# Reshaping a minibinder against a Helicobacter pullorum tetratricopeptide repeat protein

Our target is a tetratricopeptide repeat protein from Helicobacter pullorum.

Target sequence: MNNAWGCAILGRAPTTKDEEANNFFEKAYNLASNLDTNDAWNYAALGFLYEFGKVVERDNDKSYRFFLKACSLDNAMGCYMAGKSFISYFDPSDDDYKKASIFFQTACDLGNAEGCERLGS

Starting binder: VEELVEYIISQAQEQEGKLDSESYSIIRELAFIVLDAALDDPTDIPEAIERAFRLLRRFFRVFRR

Predicted starting complex, target first:
Amino acid sequence: MNNAWGCAILGRAPTTKDEEANNFFEKAYNLASNLDTNDAWNYAALGFLYEFGKVVERDNDKSYRFFLKACSLDNAMGCYMAGKSFISYFDPSDDDYKKASIFFQTACDLGNAEGCERLGS
Amino acid sequence: VEELVEYIISQAQEQEGKLDSESYSIIRELAFIVLDAALDDPTDIPEAIERAFRLLRRFFRVFRR
């Protein structure tokens, strides 16, 4: 697989062994870093890696900003992940849920099924 | 950045209709968030602003539904 997002997802697969997972995460980072940073899927992959601290030190702020960049390039997954960041912590505020729902609706409009599902909850 | 946010929202309201005060506050906060991310180490500043504006128009339409 020569796709940064796909490699990141394979590294997360529950059947992937730890050493194999690290290899997938490293490949995802190298692919995303060696390509034009304006590619939406590269931004989404970087957001994922910073969220879980794979290859790089965990940095939720960078993760969120990368997902926003992907979302601005009409990447539905980026929009969904950015929306999740508003409510991923303990006891989100009403304003956090309102902001998340805007991102989820945008993701849904762009074709992300998870975004559509979050609007129903 | 603040002046750009106000300009973008004013343009969107002209096209899509005015928001109530609560919706305006939320959209304004989102506009700062989106523009700050777009201007974080951009390769092409005009392109980054255009992408941010397009996303903000999508958000505005969500409120209008």
């Amino acid at each position: 697989m020569n796709n940064a997002w796909g490699c990141a997802i394979l590294g997360r697969a529950p059947t992937t062994k730890d050493e194999e997972a690290n290899n997938f995460f490293e490949k995802a980072y190298n692919l995303a870093s060696n390509l034009d940073t304006n590619d939406a899927w590269n931004y989404a992959a970087l957001g994922f890696l910073y969220e879980f601290g794979k290859v790089v030190e965990r940095d939720n702020d960078k993760s969120y900003r990368f997902f926003l960049k992907a979302c601005s390039l009409d990447n539905a997954m980026g929009c969904y992940m950015a929306g999740k960041s508003f409510i991923s912590y303990f006891d989100p505020s009403d304003d956090d849920y309102k902001k998340a729902s805007i991102f989820f609706q945008t993701a849904c409009d762009l074709g992300n099924a998870e975004g559509c599902e979050r609007l129903g909850s | 950045v603040e002046e750009l946010v106000e300009y973008i929202i004013s343009q969107a309201q002209e096209q899509e209709g005015k928001l109530d005060s609560e919706s305006y506050s939320i959209i304004r906060e989102l506009a700062f968030i989106v523009l700050d991310a777009a201007l974080d180490d951009p390769t092409d500043i005009p392109e980054a602003i255009e992408r941010a504006f397009r996303l903000l128009r999508r958000f505005f339409r969500v409120f209008r539904r």

Every structure and binding change we discuss is a computational prediction, not an observation.

## T43V + R58P

With T43V + R58P present, the binder's hold on the target is predicted to loosen sharply. Loop residue T43 only grazes the target, but R58, in helix 3, forms a salt bridge with target D74 and lies against L110. The variant has no reliable pose. Proline removes that charge and tends to break helices, so it is the likelier culprit. We keep the starting binder as the parent, the best design so far.

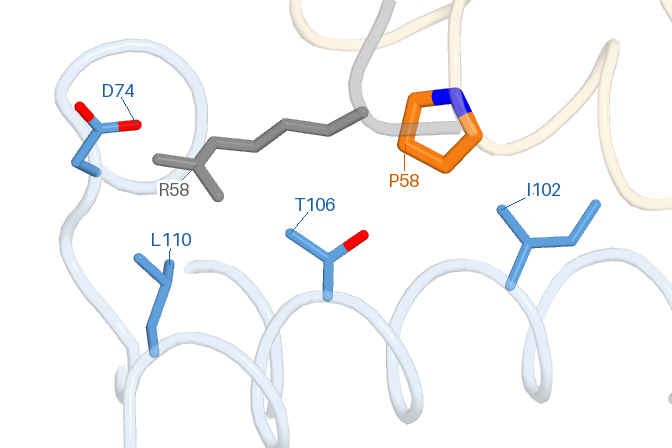
R58P near target D74, I102, T106 and L110, with the old side chain gray, the new one orange and target residues blue. Only one of the repeated predictions is pictured each time, with dashes for its possible hydrogen bonds; only those that persist from model to model count as bonds in the text.

## A38L

Variant A38L behaves as an improved binder in the model. The alanine in helix 2 makes no lasting contact, while leucine reaches target K69 and S72. Its extra carbons probably cover surface that alanine leaves open. This becomes the parent.

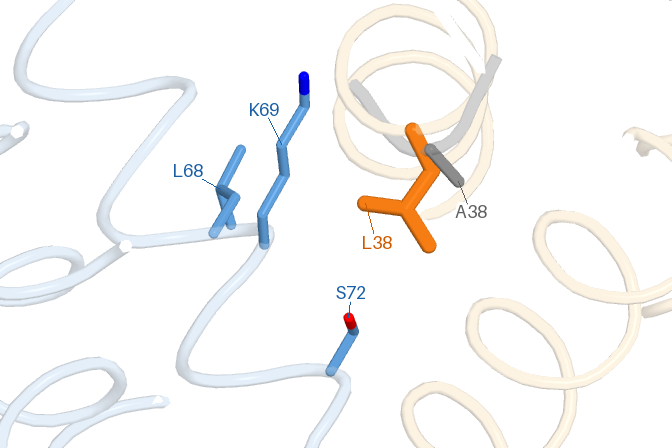
A38L beside target L68, K69 and S72.

## I33D + L56M

The I33D + L56M variant is predicted to bind better. In helix 2, I33 rests against target Y64 and F86; aspartate gives up F86 but hydrogen-bonds to Y64. Nearby, binder L30 gains target F86 and F103, and binder V34 gains L68. Position 56, in helix 3, has no stable target contact either way. The hydrogen bond and closer packing may explain the gain, though we cannot separate the swaps. Both carry forward.

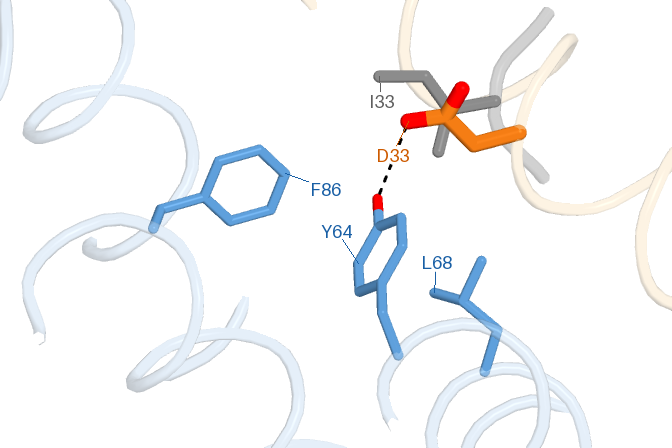
I33D with target Y64, L68 and F86.

## L38A

As for L38A, we expect it to bind more loosely than the parent. Going back to alanine removes the contacts with target K69 and S72, and binder D41 loses its salt bridge to K69. This supports the value of leucine, which stays.

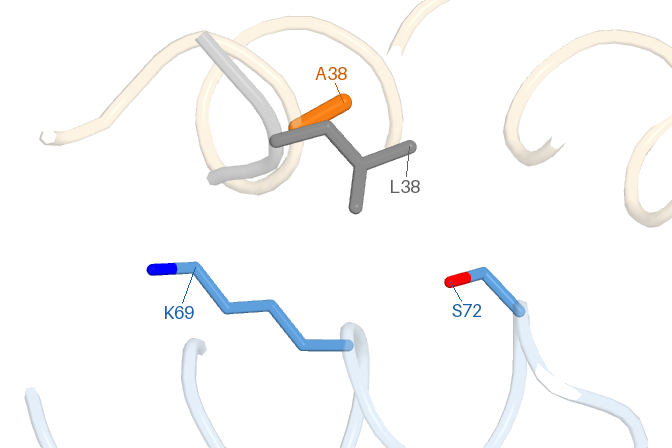
L38A alongside target K69 and S72.

## I26V + L55F

The computed affinity of I26V + L55F comes out far behind the parent's. In helix 2, valine keeps I26's contact with target K98. In helix 3, phenylalanine keeps L55's contacts with target C71 and S72 and adds L68, but binder D41 and R51 lose their polar links to target K69 and N38. The ring may disturb the fit, although the contacts alone do not explain so large a drop. We keep neither swap.

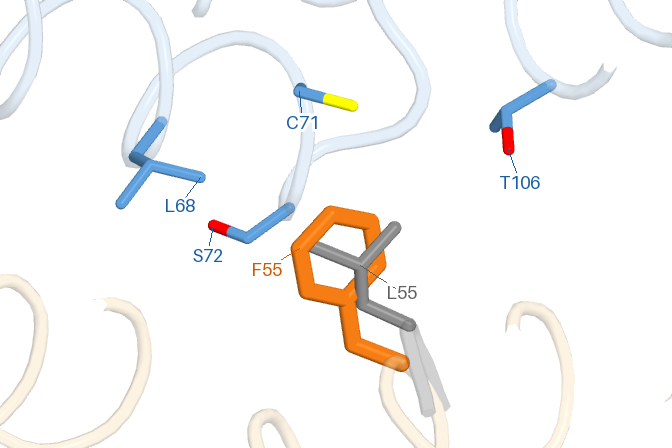
L55F among target L68, C71, S72 and T106.

## E22D + V62S

With E22D + V62S, the binder's hold is predicted to stay about the same. E22, in helix 2, pairs with target K98 but also sits near the negative D95. The shorter aspartate leaves both, so lost attraction and relieved repulsion may cancel. In helix 3, serine touches target Q105 as valine does. The parent stands.

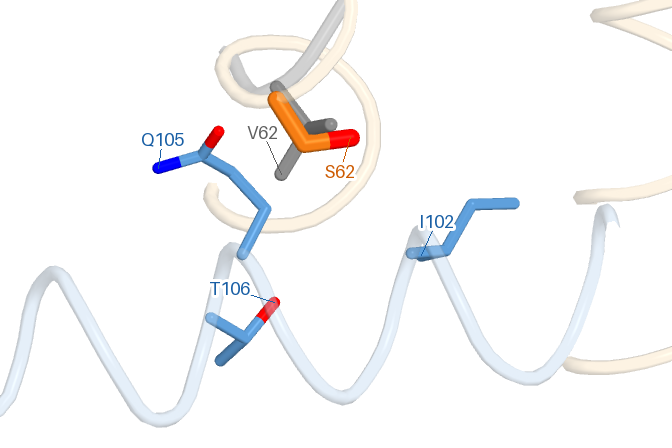
V62S near target I102, Q105 and T106.

## L30D + R51N

In the model, L30D + R51N behaves as a severely compromised binder. L30, in helix 2, nestles among target F86, K99, I102 and F103. R51, in helix 3, hydrogen-bonds to target N38 and touches L73. No dependable pose emerges after the swaps. Burying a charge in L30's largely oily site is a plausible cause, though R51N may contribute. Both are dropped.

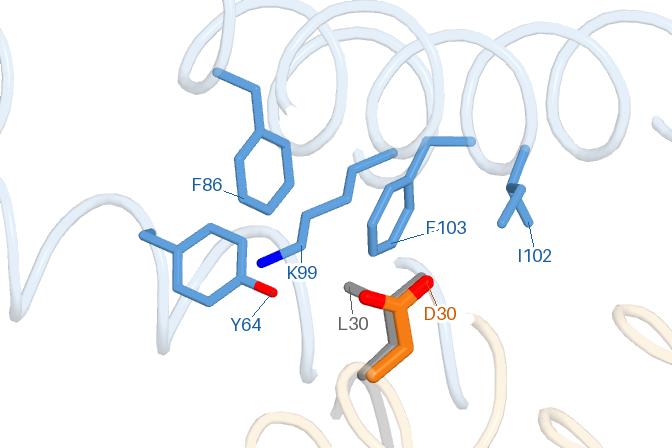
L30D with target Y64, F86, K99, I102 and F103.

## D33E + T43Q

The D33E + T43Q variant is expected to bind about as well as the parent. Glutamate preserves the packing and hydrogen bond with target Y64, suggesting that either acid can serve. Loop position 43 goes from a glancing contact to nothing steady. We stay with the parent.

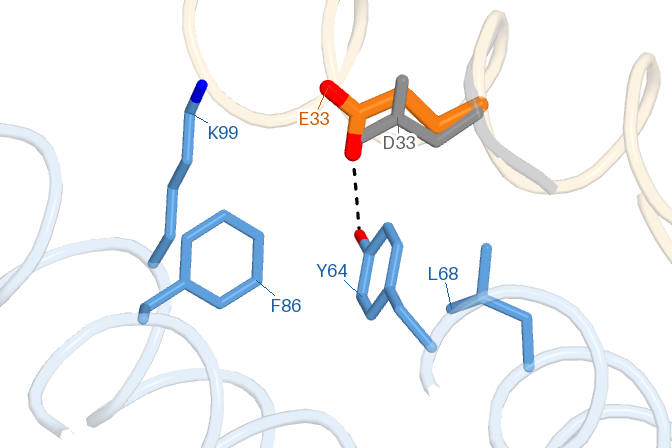
D33E near target Y64, L68, F86 and K99.

## D41N + V62F

Turning to D41N + V62F, the prediction is binding much like the parent's. Asparagine in the loop gives up D41's hydrogen bond to target Y43 and salt bridge to K69. Phenylalanine at 62 extends beyond target Q105 to S101 and I102. These changes may offset each other, or neither may matter much. Neither is kept.

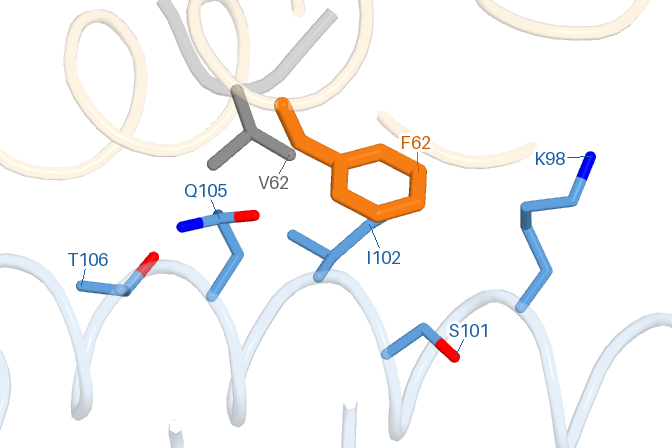
V62F beside target K98, S101, I102, Q105 and T106.

## L55A + F59H

For L55A + F59H, predicted affinity falls far behind. Alanine at 55 keeps target S72 but loses C71. In helix 3, histidine retains F59's contacts with target I102, F103 and T106, and adds a hydrogen bond to T106. That bond probably cannot repay a smaller side chain at one site and a more polar ring at the other. The parent remains.

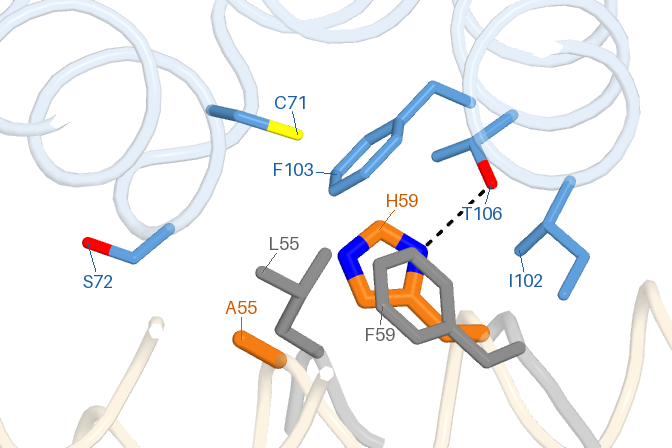
L55A + F59H with target C71, S72, I102, F103 and T106.

## R51K

Provided R51K is the only swap, the modelled hold barely changes. Lysine still lies against target L73 but loses the hydrogen bond to N38, so that bond appears dispensable. We keep arginine.

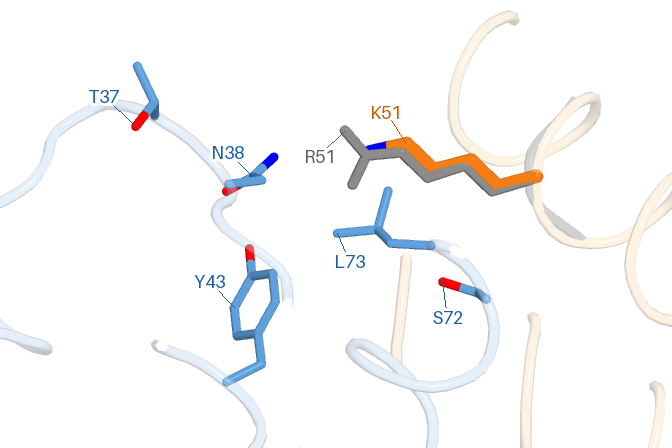
R51K near target T37, N38, Y43, S72 and L73.

## D41M + R51V

Variant D41M + R51V behaves as a weaker binder in the prediction. Methionine trades D41's links to target Y43 and K69 for contact with target R65. Valine at 51 meets target K69 and S72 instead of N38 and L73. Further away, binder E22 and I26 lose target K98. The binder seems to shift into a poorer fit, and we discard both swaps.

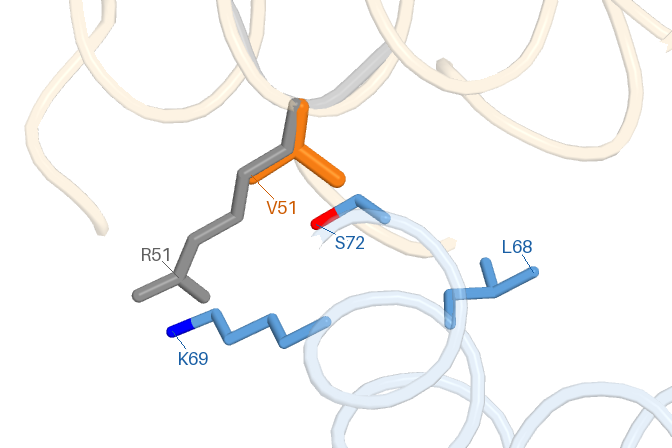
R51V near target L68, K69 and S72, with the old binder laid onto the new pose.

## D40K + L55V

The D40K + L55V variant is computed to bind worse. Loop residue D40 forms a salt bridge with target R65, whereas lysine puts positive beside positive. Valine at 55 loses target S72 and only brushes C71. Repulsion, thinner packing or both could be responsible, and the parent stands.

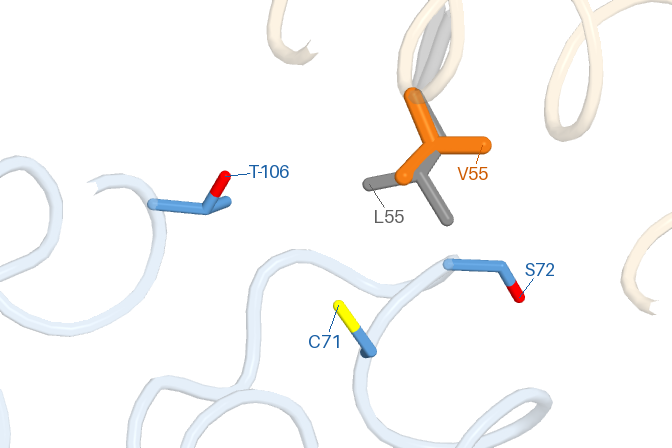
L55V beside target C71, S72 and T106.

## D36S + F63I

As for D36S + F63I, we expect tighter binding. In helix 2, serine replaces D36's salt bridge to target R65 with a hydrogen bond, and the backbone hydrogen bond persists. In helix 3, isoleucine meets target I102 as F63 does. Binder D40 gains a salt bridge to target K69, and binder V62 reaches I102. The smaller side chains may let their neighbors settle better, but neither swap is tested alone. This is our new parent.

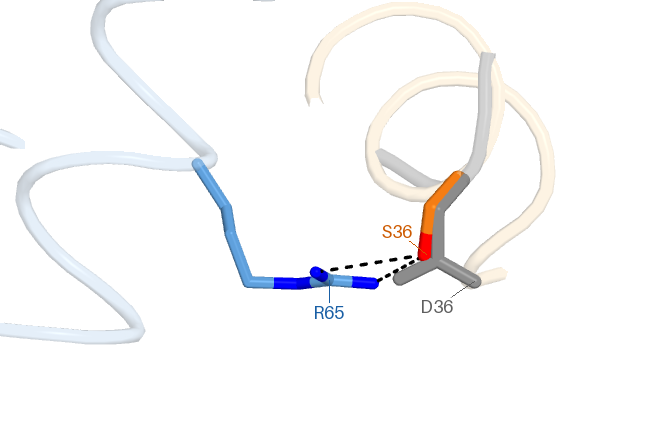
D36S with target R65.

## V62A

The predicted affinity of V62A comes out even with the parent's. Alanine still touches target I102 and Q105, so valine's extra bulk seems unnecessary. With no gain, valine stays.

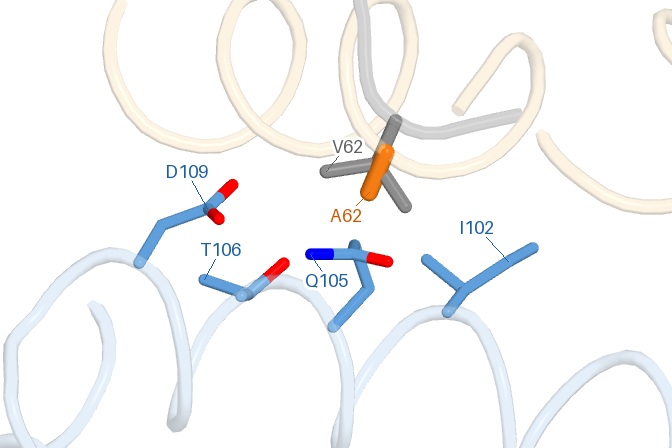
V62A near target I102, Q105, T106 and D109.

## R57K + V62A

With R57K + V62A, the hold is expected to remain about level. Position 57, in helix 3, makes no lasting target contact with either positive side chain, and alanine at 62 again meets target I102 and Q105. The parent is unchanged.

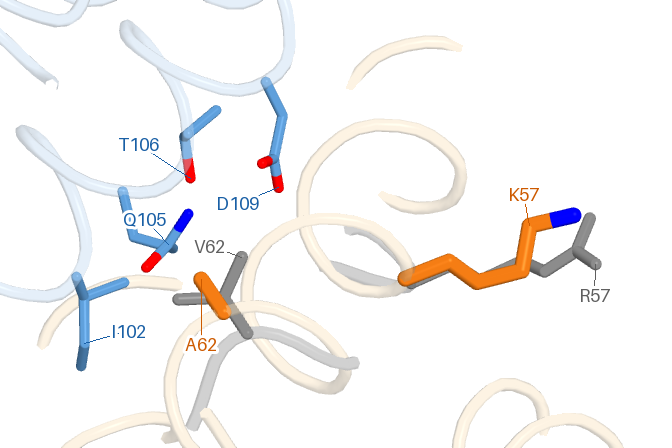
R57K + V62A, with target I102, Q105, T106 and D109 drawn.

## E22W + L30Y

Variant E22W + L30Y behaves as a compromised binder in the model. Tryptophan lies against target K98 without E22's salt bridge. Tyrosine keeps L30's contacts, adds target F86 and hydrogen-bonds to the K99 backbone. Yet binder I26, E29 and A37 lose their packing with target K98, K99 and L68, respectively. The larger rings may push helix 2 out of place, so we keep neither.

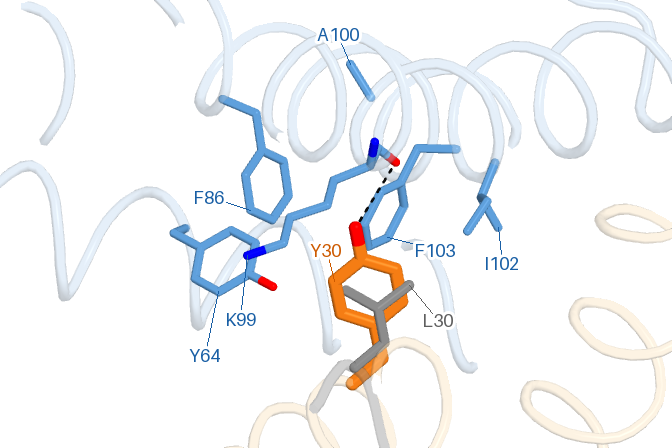
L30Y among target Y64, F86, K99, A100, I102 and F103.

## What this target wants

The best design carries I33D + D36S + A38L + L56M + F63I. It is predicted to bind far better than the starting binder, with a confidently modelled interface.

Final binder: VEELVEYIISQAQEQEGKLDSESYSIIRELAFDVLSALLDDPTDIPEAIERAFRLMRRFFRVIRR

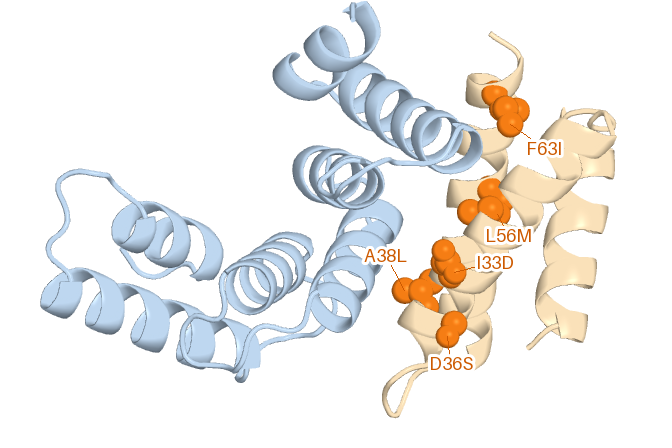
The final complex, with the target pale blue, the binder pale orange and side chains that differ from the start as orange spheres.

The predictions favor a nonpolar center on helices 2 and 3. Binder L30 and F59 cover target I102 and F103, I63 adjoins I102, and L55 fits against C71 and S72. The clearest single lesson is leucine over alanine at 38, reaching target K69 and S72.

Around that center, they favor complementary polar groups: an acid at 33 for target Y64, serine at 36 (tested only with F63I) for target R65, and aspartate at 40 for target R65 and K69. Binder R58 keeps its pairing with target D74. Position 62 appears tolerant, and lysine can stand in at 51 and 57.

The predictions argue against proline within helix 3, charge or a bulky ring at 30, resizing L55, a more polar ring at 59, and positive charge at 40. Each warning comes from paired swaps, so individual blame remains an inference.